Sequence changes in an antibody Fv against mouse Rbm12b1

The target is mouse RNA-binding protein 12B-A (Rbm12b1), modelled as this sequence: FYVHLKNLSLNTNKRDLRNLFRDTDLTNDQIKFVYKDERRTRYAFVMFKNQKDYNTALGLHKTVLQYRPVLIDPVSR

The starting Fv, with heavy (HC) and light (LC) chains each numbered sequentially, is: VH: QVQLVQSGAEVKKPGASVKVSCKGSGYTFTDYYMHWVRQAPGQRLEWIGEINPYSGDTNYNQKFKGRVTLTVDISASTAYMELSSLRSEDTAVYYCARDEGYYDAFDIWGQGTLVTVSS VL: DVVMTQSPLSLPVTPGEPASISCRSSQSLVYSDDYTYLSWYLQKPGQSPQLLIYKVSNRDSGVPDRFSGSGSGTDFTLKISRVEAEDVGVYYCMQGTYWPYTFGQGTKVEIK

The two are predicted to dock like this:
């Protein structure tokens, strides 16, 4: 169960994402920031181990994190 | 209001260095890459490099690597570009430009700084 | 380096008429994330460049809808459906897919 996070602050770290998803069972190895030629982007992928946590995460779509609404989209892969 | 304000025009001799400043205001300075771009008279725009103000990481156009240094002062919300070993071919208007980062495009530009290199 | 080639380099236009500017890259601008980082800028006389279009076809906030971008791979087009006097200046395409980022030569649009 994967979600695609978009519009992240360049300052966002894995602890910020764990706090955003604090109602889920999320660890650092489930979080992958996206890089373009070693340059940090505003994208990340997060894997959830079960449907409940995945649905919880999708419900946080457009939550403001570090002054930016985080876009959270489902991923079939 | 988001803006980038650059330091004033400079006149330099060949072999000297120049340091141009770019002060950002109206936005979170560390949340956007800062780029530097130049335009020689009658020429196309030329990308110099970029800096991540949060990490300090830089990427330079290889044409300028060894002569250019990009830095930031986070507390002053100011980026700097230093170009050394100046030649007459370095005469140009130098711009700082903010990378929106979600679009990978330069959405805010400084007013430009004319650097003239002449003997 | 990715070479960006614009055509035409000079474009005299009559107000109210359409204009079209071509931009071609020496290699595909589609990155491994399936995005194409092609943008368009207008530099009005005596001003800094301003963003018009990002990611091929998306208008920046506040850009009039008479500006449109299209294309894919290596071939891109900026269209102005009805040119206005305020549209004069030099138009640049830029690729941001690969370092170093590179610009086209510019297309000077002027009223004839």
């Amino acid at each position: 169960f994967y979600v695609h996070l978009k519009n992240l602050s360049l300052n966002t770290n894995k602890r910020d994402l764990r706090n955003l998803f604090r109602d889920t069972d999320l660890t650092n190895d489930q979080i992958k920031f996206v890089y373009k030629d070693e340059r940090r982007t505003r994208y990340a992928f997060v894997m959830f181990k079960n449907q409940k946590d995945y649905n919880t995460a999708l419900g946080l779509h457009k939550t403001v994190l570090q002054y930016r609404p985080v876009l959270i989209d489902p991923v079939s892969r | 209001q988001v803006q980038l304000v650059q330091s004033g025009a400079e006149v330099k001799k060949p072999g000297a260095s120049v340091k141009v400043s770019c002060k950002g205001s109206g936005y979170t300075f560390t949340d956007y890459y800062m780029h530097w771009v130049r335009q020689a008279p009658g020429q196309r725009l030329e990308w110099i490099g970029e800096i991540n103000p949060y990490s300090g990481d830089t990427n330079y156009n290889q044409k300028f690597k060894g002569r250019v240094t990009l830095t930031v002062d986070i507390s002053a919300s100011t980026a700097y570009m230093e170009l050394s070993s100046l030649r007459s071919e370095d005469t140009a208007v130098y711009y700082c430009a903010r990378d929106e980062g979600y679009y990978d495009a330069f959405d805010i530009w400084g007013q430009g700084t004319l650097v003239t290199v002449s003997s | 380096d990715v070479v960006m080639t614009q055509s035409p380099l000079s474009l005299p236009v009559t107000p109210g008429e359409p204009a079209s500017i071509s931009c071609r890259s020496s290699q595909s601008l589609v990155y491994s994330d399936d995005y194409t980082y092609l943008s368009w800028y207008l530099q009005k006389p005596g001003q800094s460049p301003q963003l018009l279009i990002y990611k091929v076809s998306n208008r920046d906030s506040g850009v009039p809808d008479r500006f449109s971008g299209s294309g894919s791979g290596t071939d891109f087009t900026l269209k102005i459906s009805r040119v206005e006097a305020e549209d004069v200046g030099v138009y640049y395409c830029m690729q941001g897919t690969y370092w170093p980022y590179t610009f086209g030569q510019g297309t000077k649009v002027e009223i004839k």

All structures and binding outcomes here come from computational prediction, not measurement.

The first variant combines HC p.Asn59Lys/p.Asp104Tyr with LC p.Tyr98His. Of the original residues, only HC Asp104 in CDR-H3 engages the target steadily, forming salt bridges with its Lys36 and Arg39. Predicted binding is slightly reduced. HC Tyr104 lies against the same two side chains, HC Lys59 grazes target Asp37, and LC His98 finds no partner, while several other LC contacts disappear. Trading charge pairing for packing may explain the loss, although the changes cannot be separated. The starting design remains the parent sequence.

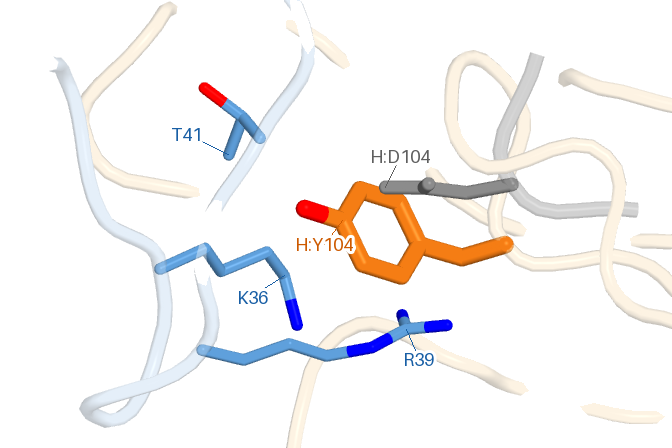
HC p.Asp104Tyr, with the old side chain in gray, the new one in orange, and target Lys36, Arg39 and Thr41 in blue. Throughout, dashed lines are the polar contacts of just the one model drawn; the text counts only contacts that most of the models share.

Next comes LC p.Asp33Glu/p.Asp34Gly/p.Lys55Glu. The two CDR-L1 aspartates make no lasting contact, whereas LC Lys55 in CDR-L2 hydrogen-bonds to target Tyr43. This set is predicted to be strongly deleterious and is dropped. The Fv can no longer be placed reliably on the target, so there are no new contacts to interpret. The glycine might loosen CDR-L1, which reaches target Lys36 and Asp37, but either glutamate could also be responsible.

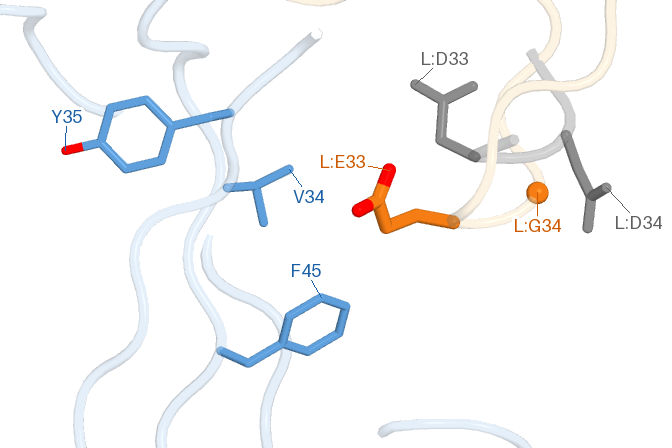
LC p.Asp33Glu/p.Asp34Gly, shown with target Val34, Tyr35 and Phe45.

HC p.Tyr102Trp is paired with LC p.Tyr35Asn. HC Tyr102 in CDR-H3 rests against target Lys6, Asn7, Arg42 and Tyr43, and LC Tyr35 in CDR-L1 just brushes that same Tyr43. The pair is predicted to be neutral and is not retained. HC Trp102 contacts target Asn7 and Tyr43, hydrogen-bonding to the latter, while LC Asn35 has no steady partner. Elsewhere the HC gains contacts and the LC loses hydrogen bonds, so the effects may cancel.

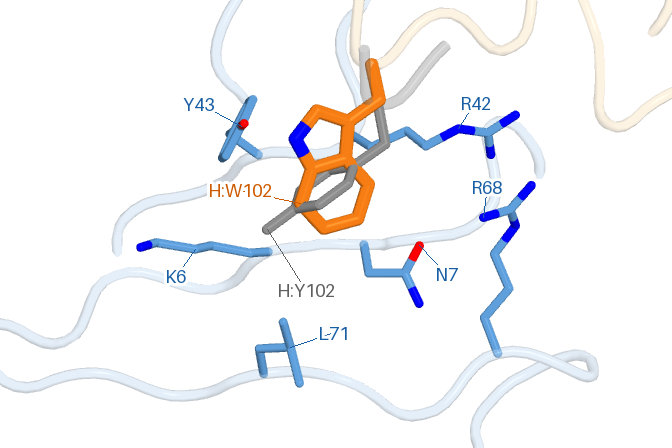
HC p.Tyr102Trp among target Lys6, Asn7, Arg42 and Tyr43.

Another variant joins HC p.Asp57Trp to LC p.Trp99Tyr. HC Asp57 in CDR-H2 has no stable contact, and LC Trp99 in CDR-L3 leans on target Arg39. The result is a predicted gain, and this becomes the parent sequence. HC Trp57 now covers target Glu38 and Arg39, while LC Tyr99 only skims target Asp37 and Arg39. An indole offers a broad face to the aliphatic stems of long charged side chains, a plausible source of the gain, though this variant alone cannot assign credit.

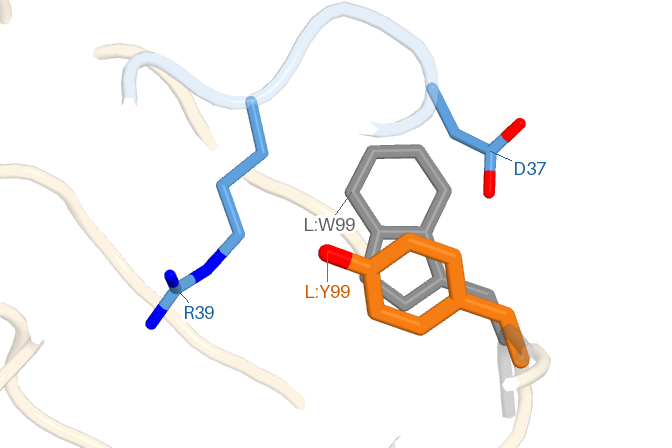
LC p.Trp99Tyr beside target Asp37 and Arg39.

HC p.Asp31Val alters a CDR-H1 residue that forms salt bridges with target Arg42 and Arg68 and hydrogen-bonds to target Ser9 and the Leu10 backbone. Its own backbone also bonds to that Arg42. The change is predicted to weaken binding severely and is discarded. No dependable binding mode emerges. Valine can replace none of the carboxylate's polar interactions, which suggests that this network anchors the complex.

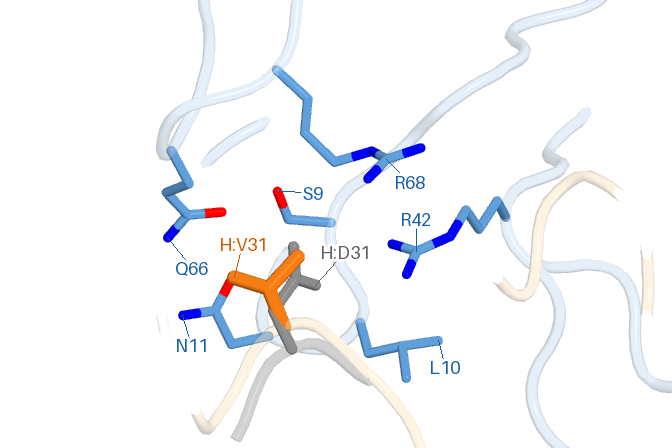
HC p.Asp31Val with target Ser9, Leu10, Arg42 and Arg68.

HC p.Asn59Lys in CDR-H2 returns alongside LC p.Ser39Asn in CDR-L1. Neither original residue touches the target consistently. Predicted binding is unchanged, and the parent sequence stands. The replacements do not engage the target either, which probably explains the indifference, despite small shifts around HC Asp31 and Tyr102.

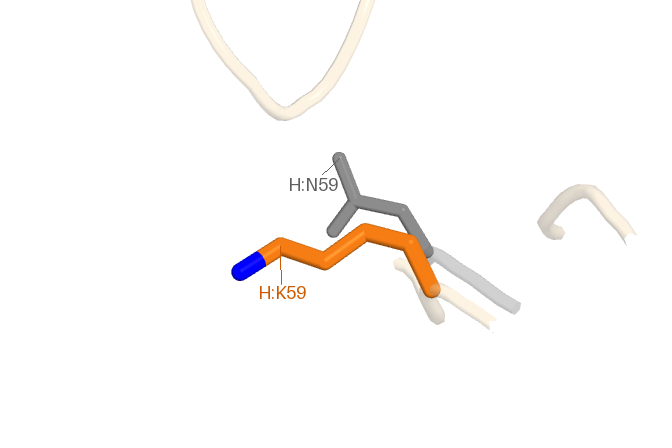
HC p.Asn59Lys, with no target residue near enough to draw.

HC p.Tyr54Ser removes a CDR-H2 ring that sits against target Asn11. This is predicted to be neutral, so the parent sequence keeps its tyrosine. The serine hydrogen-bonds to the same asparagine, and there are minor rearrangements elsewhere. The aromatic ring appears dispensable here.

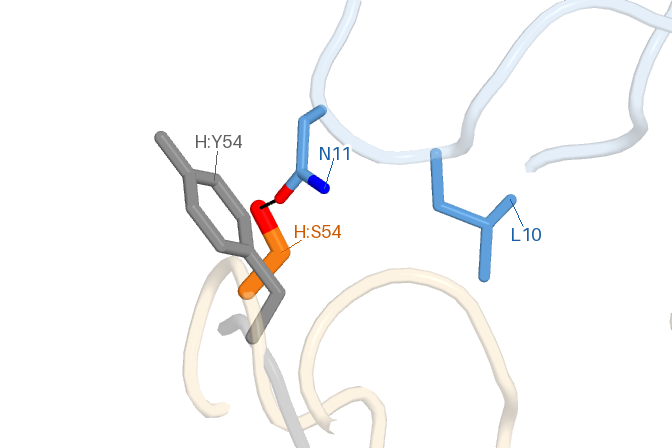
HC p.Tyr54Ser next to target Leu10 and Asn11.

LC p.Asp60Phe replaces a CDR-L2 aspartate that has no regular partner on the target. It is predicted to destabilize the complex and is left out. The phenylalanine makes no steady contact either. HC Tyr102 loses its packing against target Arg42, and LC Tyr31 its hydrogen bond to the target Asp37 backbone, while CDR-H1 gains some packing. The effect is presumably indirect, as nothing at the changed position explains it.

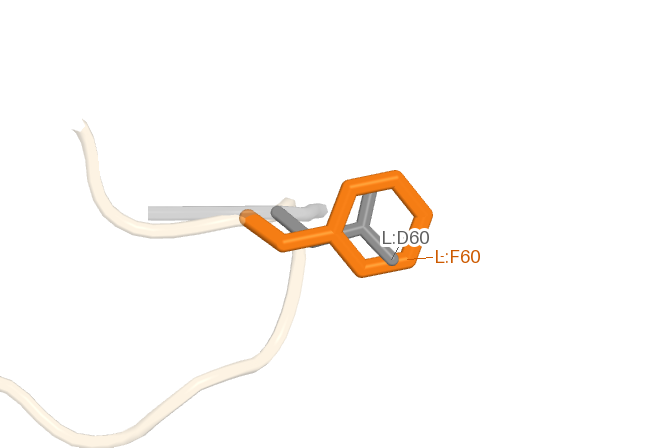
LC p.Asp60Phe, with no target residue within drawing range.

HC p.Tyr54Ser is then combined with LC p.Lys55Gly. In the parent sequence, the tyrosine rests on target Asn11 and the lysine only grazes target Tyr43. Predicted binding is improved, and both changes are carried forward. HC Ser54 lightly touches target Leu10 and Asn11, LC Gly55 has no steady contact, and HC Tyr102 gains hydrogen bonds to target Asn7. Since the serine alone is neutral, the glycine seems to matter, by itself or in combination. Removing a lysine near a basic surface could help, or CDR-H3 may have more room to settle. The earlier loss with glutamate here, among other changes, cautions against a simple charge argument.

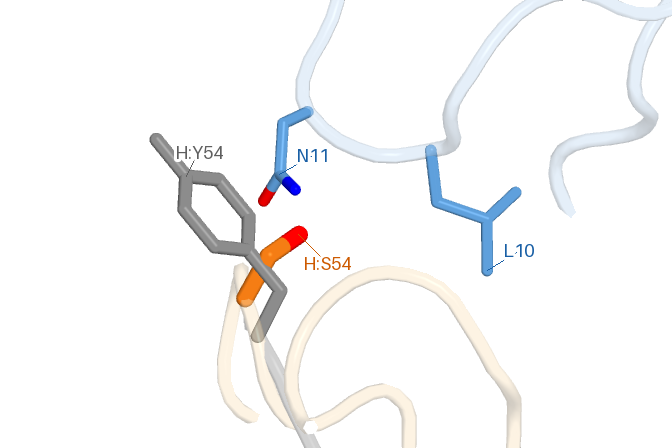
HC p.Tyr54Ser in the paired variant, with target Leu10 and Asn11.

HC p.Tyr33Glu/p.His35Tyr changes two CDR-H1 positions. HC Tyr33 lies against target Leu10 and Arg39 and hydrogen-bonds to the target Arg40 backbone, while HC His35 is marginally in touch with that Arg39. A large predicted loss follows, and the pair is rejected. The model yields no trustworthy arrangement of the complex. Glutamate may suit the nearby arginines in charge, but it cannot supply the ring's packing, and a tyrosine at HC position 35 may crowd the site. Either could be to blame.

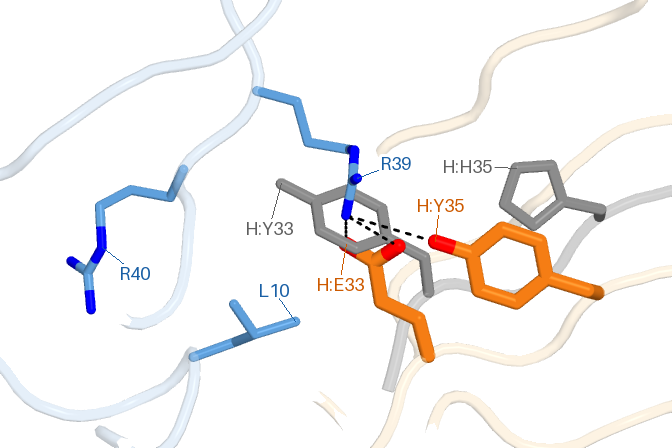
HC p.Tyr33Glu/p.His35Tyr around target Leu10, Arg39 and Arg40.

HC p.Thr28Glu comes with LC p.Tyr35Asn/p.Ser39Asn. HC Thr28 in CDR-H1 makes glancing contact with target Asn11 and Tyr67, LC Tyr35 now hydrogen-bonds to target Tyr43, and LC Ser39 has no partner. The combination is predicted to be beneficial and becomes the parent sequence. HC Glu28 settles against target Tyr67, while neither LC asparagine engages the target. The longer reach of glutamate is an appealing explanation, especially as each LC change has appeared in a neutral variant, but its contribution is not isolated.

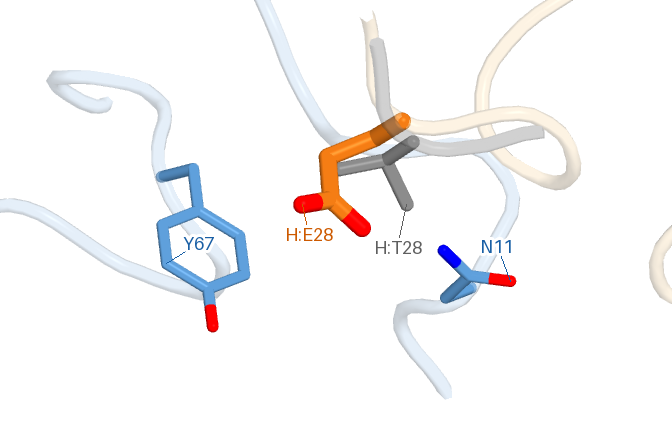
HC p.Thr28Glu near target Asn11 and Tyr67.

HC p.Asn59Lys is next tried with LC p.Asp60Phe/p.Tyr98Arg, all at positions without persistent target contacts. There is no clear predicted gain or loss, and the changes are not adopted. None of the new side chains takes hold of the target. LC Phe60 was unfavorable alone in an earlier parent sequence, and the contacts do not reveal why it is tolerated here.

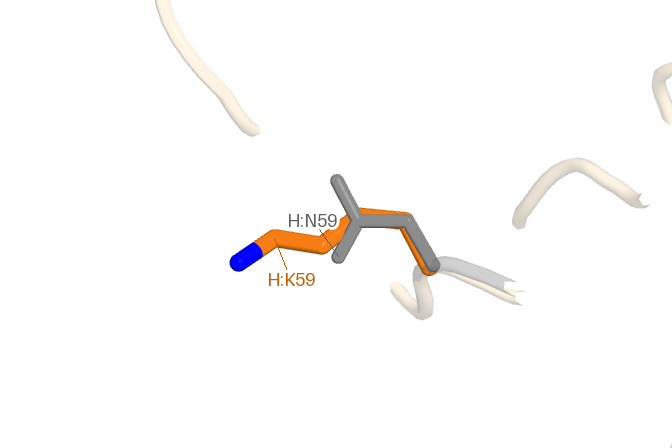
HC p.Asn59Lys in the triple variant, with no target residue close enough to show.

HC p.Trp57Asp restores the starting residue in place of the indole lying over target Glu38 and Arg39. The reversal is predicted to weaken binding, so tryptophan stays. The aspartate has no steady contact, and new interactions from HC Tyr33, HC Asp104 and LC Thr97 do not compensate. This single change isolates the value of HC Trp57, probably through its packing, although repulsion between aspartate and target Glu38 may also contribute.

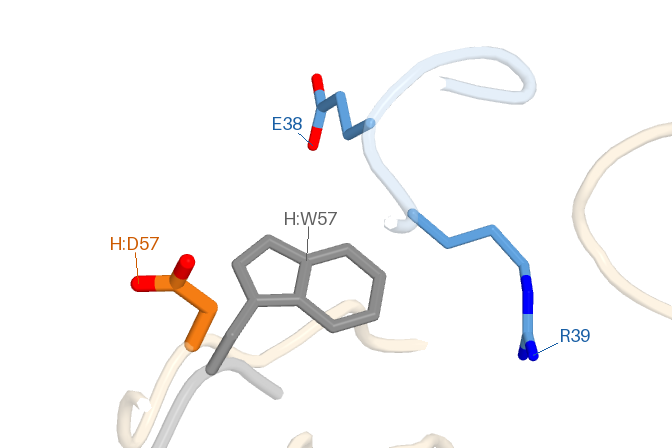
HC p.Trp57Asp beside target Glu38 and Arg39.

HC p.Trp57Asn is combined with LC p.Tyr31Gln. The tryptophan covers target Glu38 and Arg39, while the CDR-L1 tyrosine flanks target Lys36 and hydrogen-bonds to the target Asp37 backbone. Together the changes are predicted to destabilize the complex greatly, and neither is kept. No reliable docking remains. Smaller amides probably cannot replace two aromatic faces on the same target loop, though the share of each is unknown.

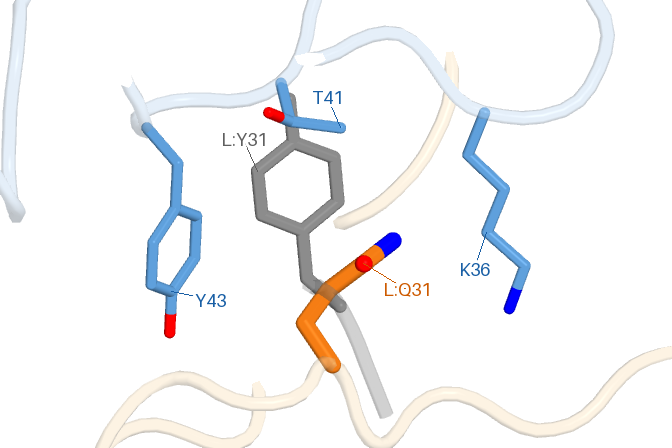
LC p.Tyr31Gln, with the old binder superposed on the new pose and target Lys36, Thr41 and Tyr43 drawn.

The best design overall carries HC p.Thr28Glu/p.Tyr54Ser/p.Asp57Trp and LC p.Tyr35Asn/p.Ser39Asn/p.Lys55Gly/p.Trp99Tyr. Its predicted binding is much improved over the start, and its interface is modelled with moderate confidence.

Its sequence is: VH: QVQLVQSGAEVKKPGASVKVSCKGSGYEFTDYYMHWVRQAPGQRLEWIGEINPSSGWTNYNQKFKGRVTLTVDISASTAYMELSSLRSEDTAVYYCARDEGYYDAFDIWGQGTLVTVSS VL: DVVMTQSPLSLPVTPGEPASISCRSSQSLVYSDDNTYLNWYLQKPGQSPQLLIYGVSNRDSGVPDRFSGSGSGTDFTLKISRVEAEDVGVYYCMQGTYYPYTFGQGTKVEIK

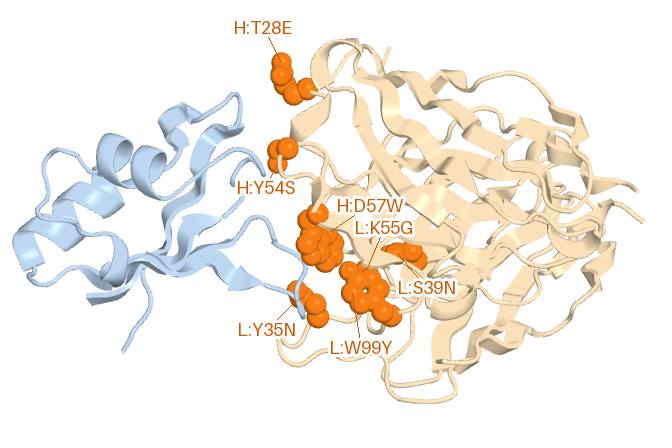
The whole final complex, with the target in pale blue, the binder in pale orange and side chains that differ from the start as orange spheres.

For this target, the predictions favor carboxylates that meet its basic side chains, with aromatic rings alongside. HC Asp31 pairs with target Arg42 and Arg68, while HC Glu50, Asp99 and Asp104 converge on target Arg39, with HC Asp104 also reaching target Lys36. Tryptophan is favored at HC position 57, and HC Tyr33, LC Tyr31 and LC Tyr37 add packing along the target loop from Lys36 to Arg40. HC position 102 appears to accept either tyrosine or tryptophan against target Asn7 and Tyr43. The support is most direct for HC Asp31 and Trp57, each tested alone.

At the margins, HC Glu28 and small residues at HC position 54 and LC position 55 belong to favored combinations, whereas variants changing HC position 59 or LC position 98 bring no predicted benefit. The predictions argue against replacing salt-bridging aspartates with uncharged side chains, and against exchanging the central aromatic residues for smaller polar ones, even when the new charge looks complementary.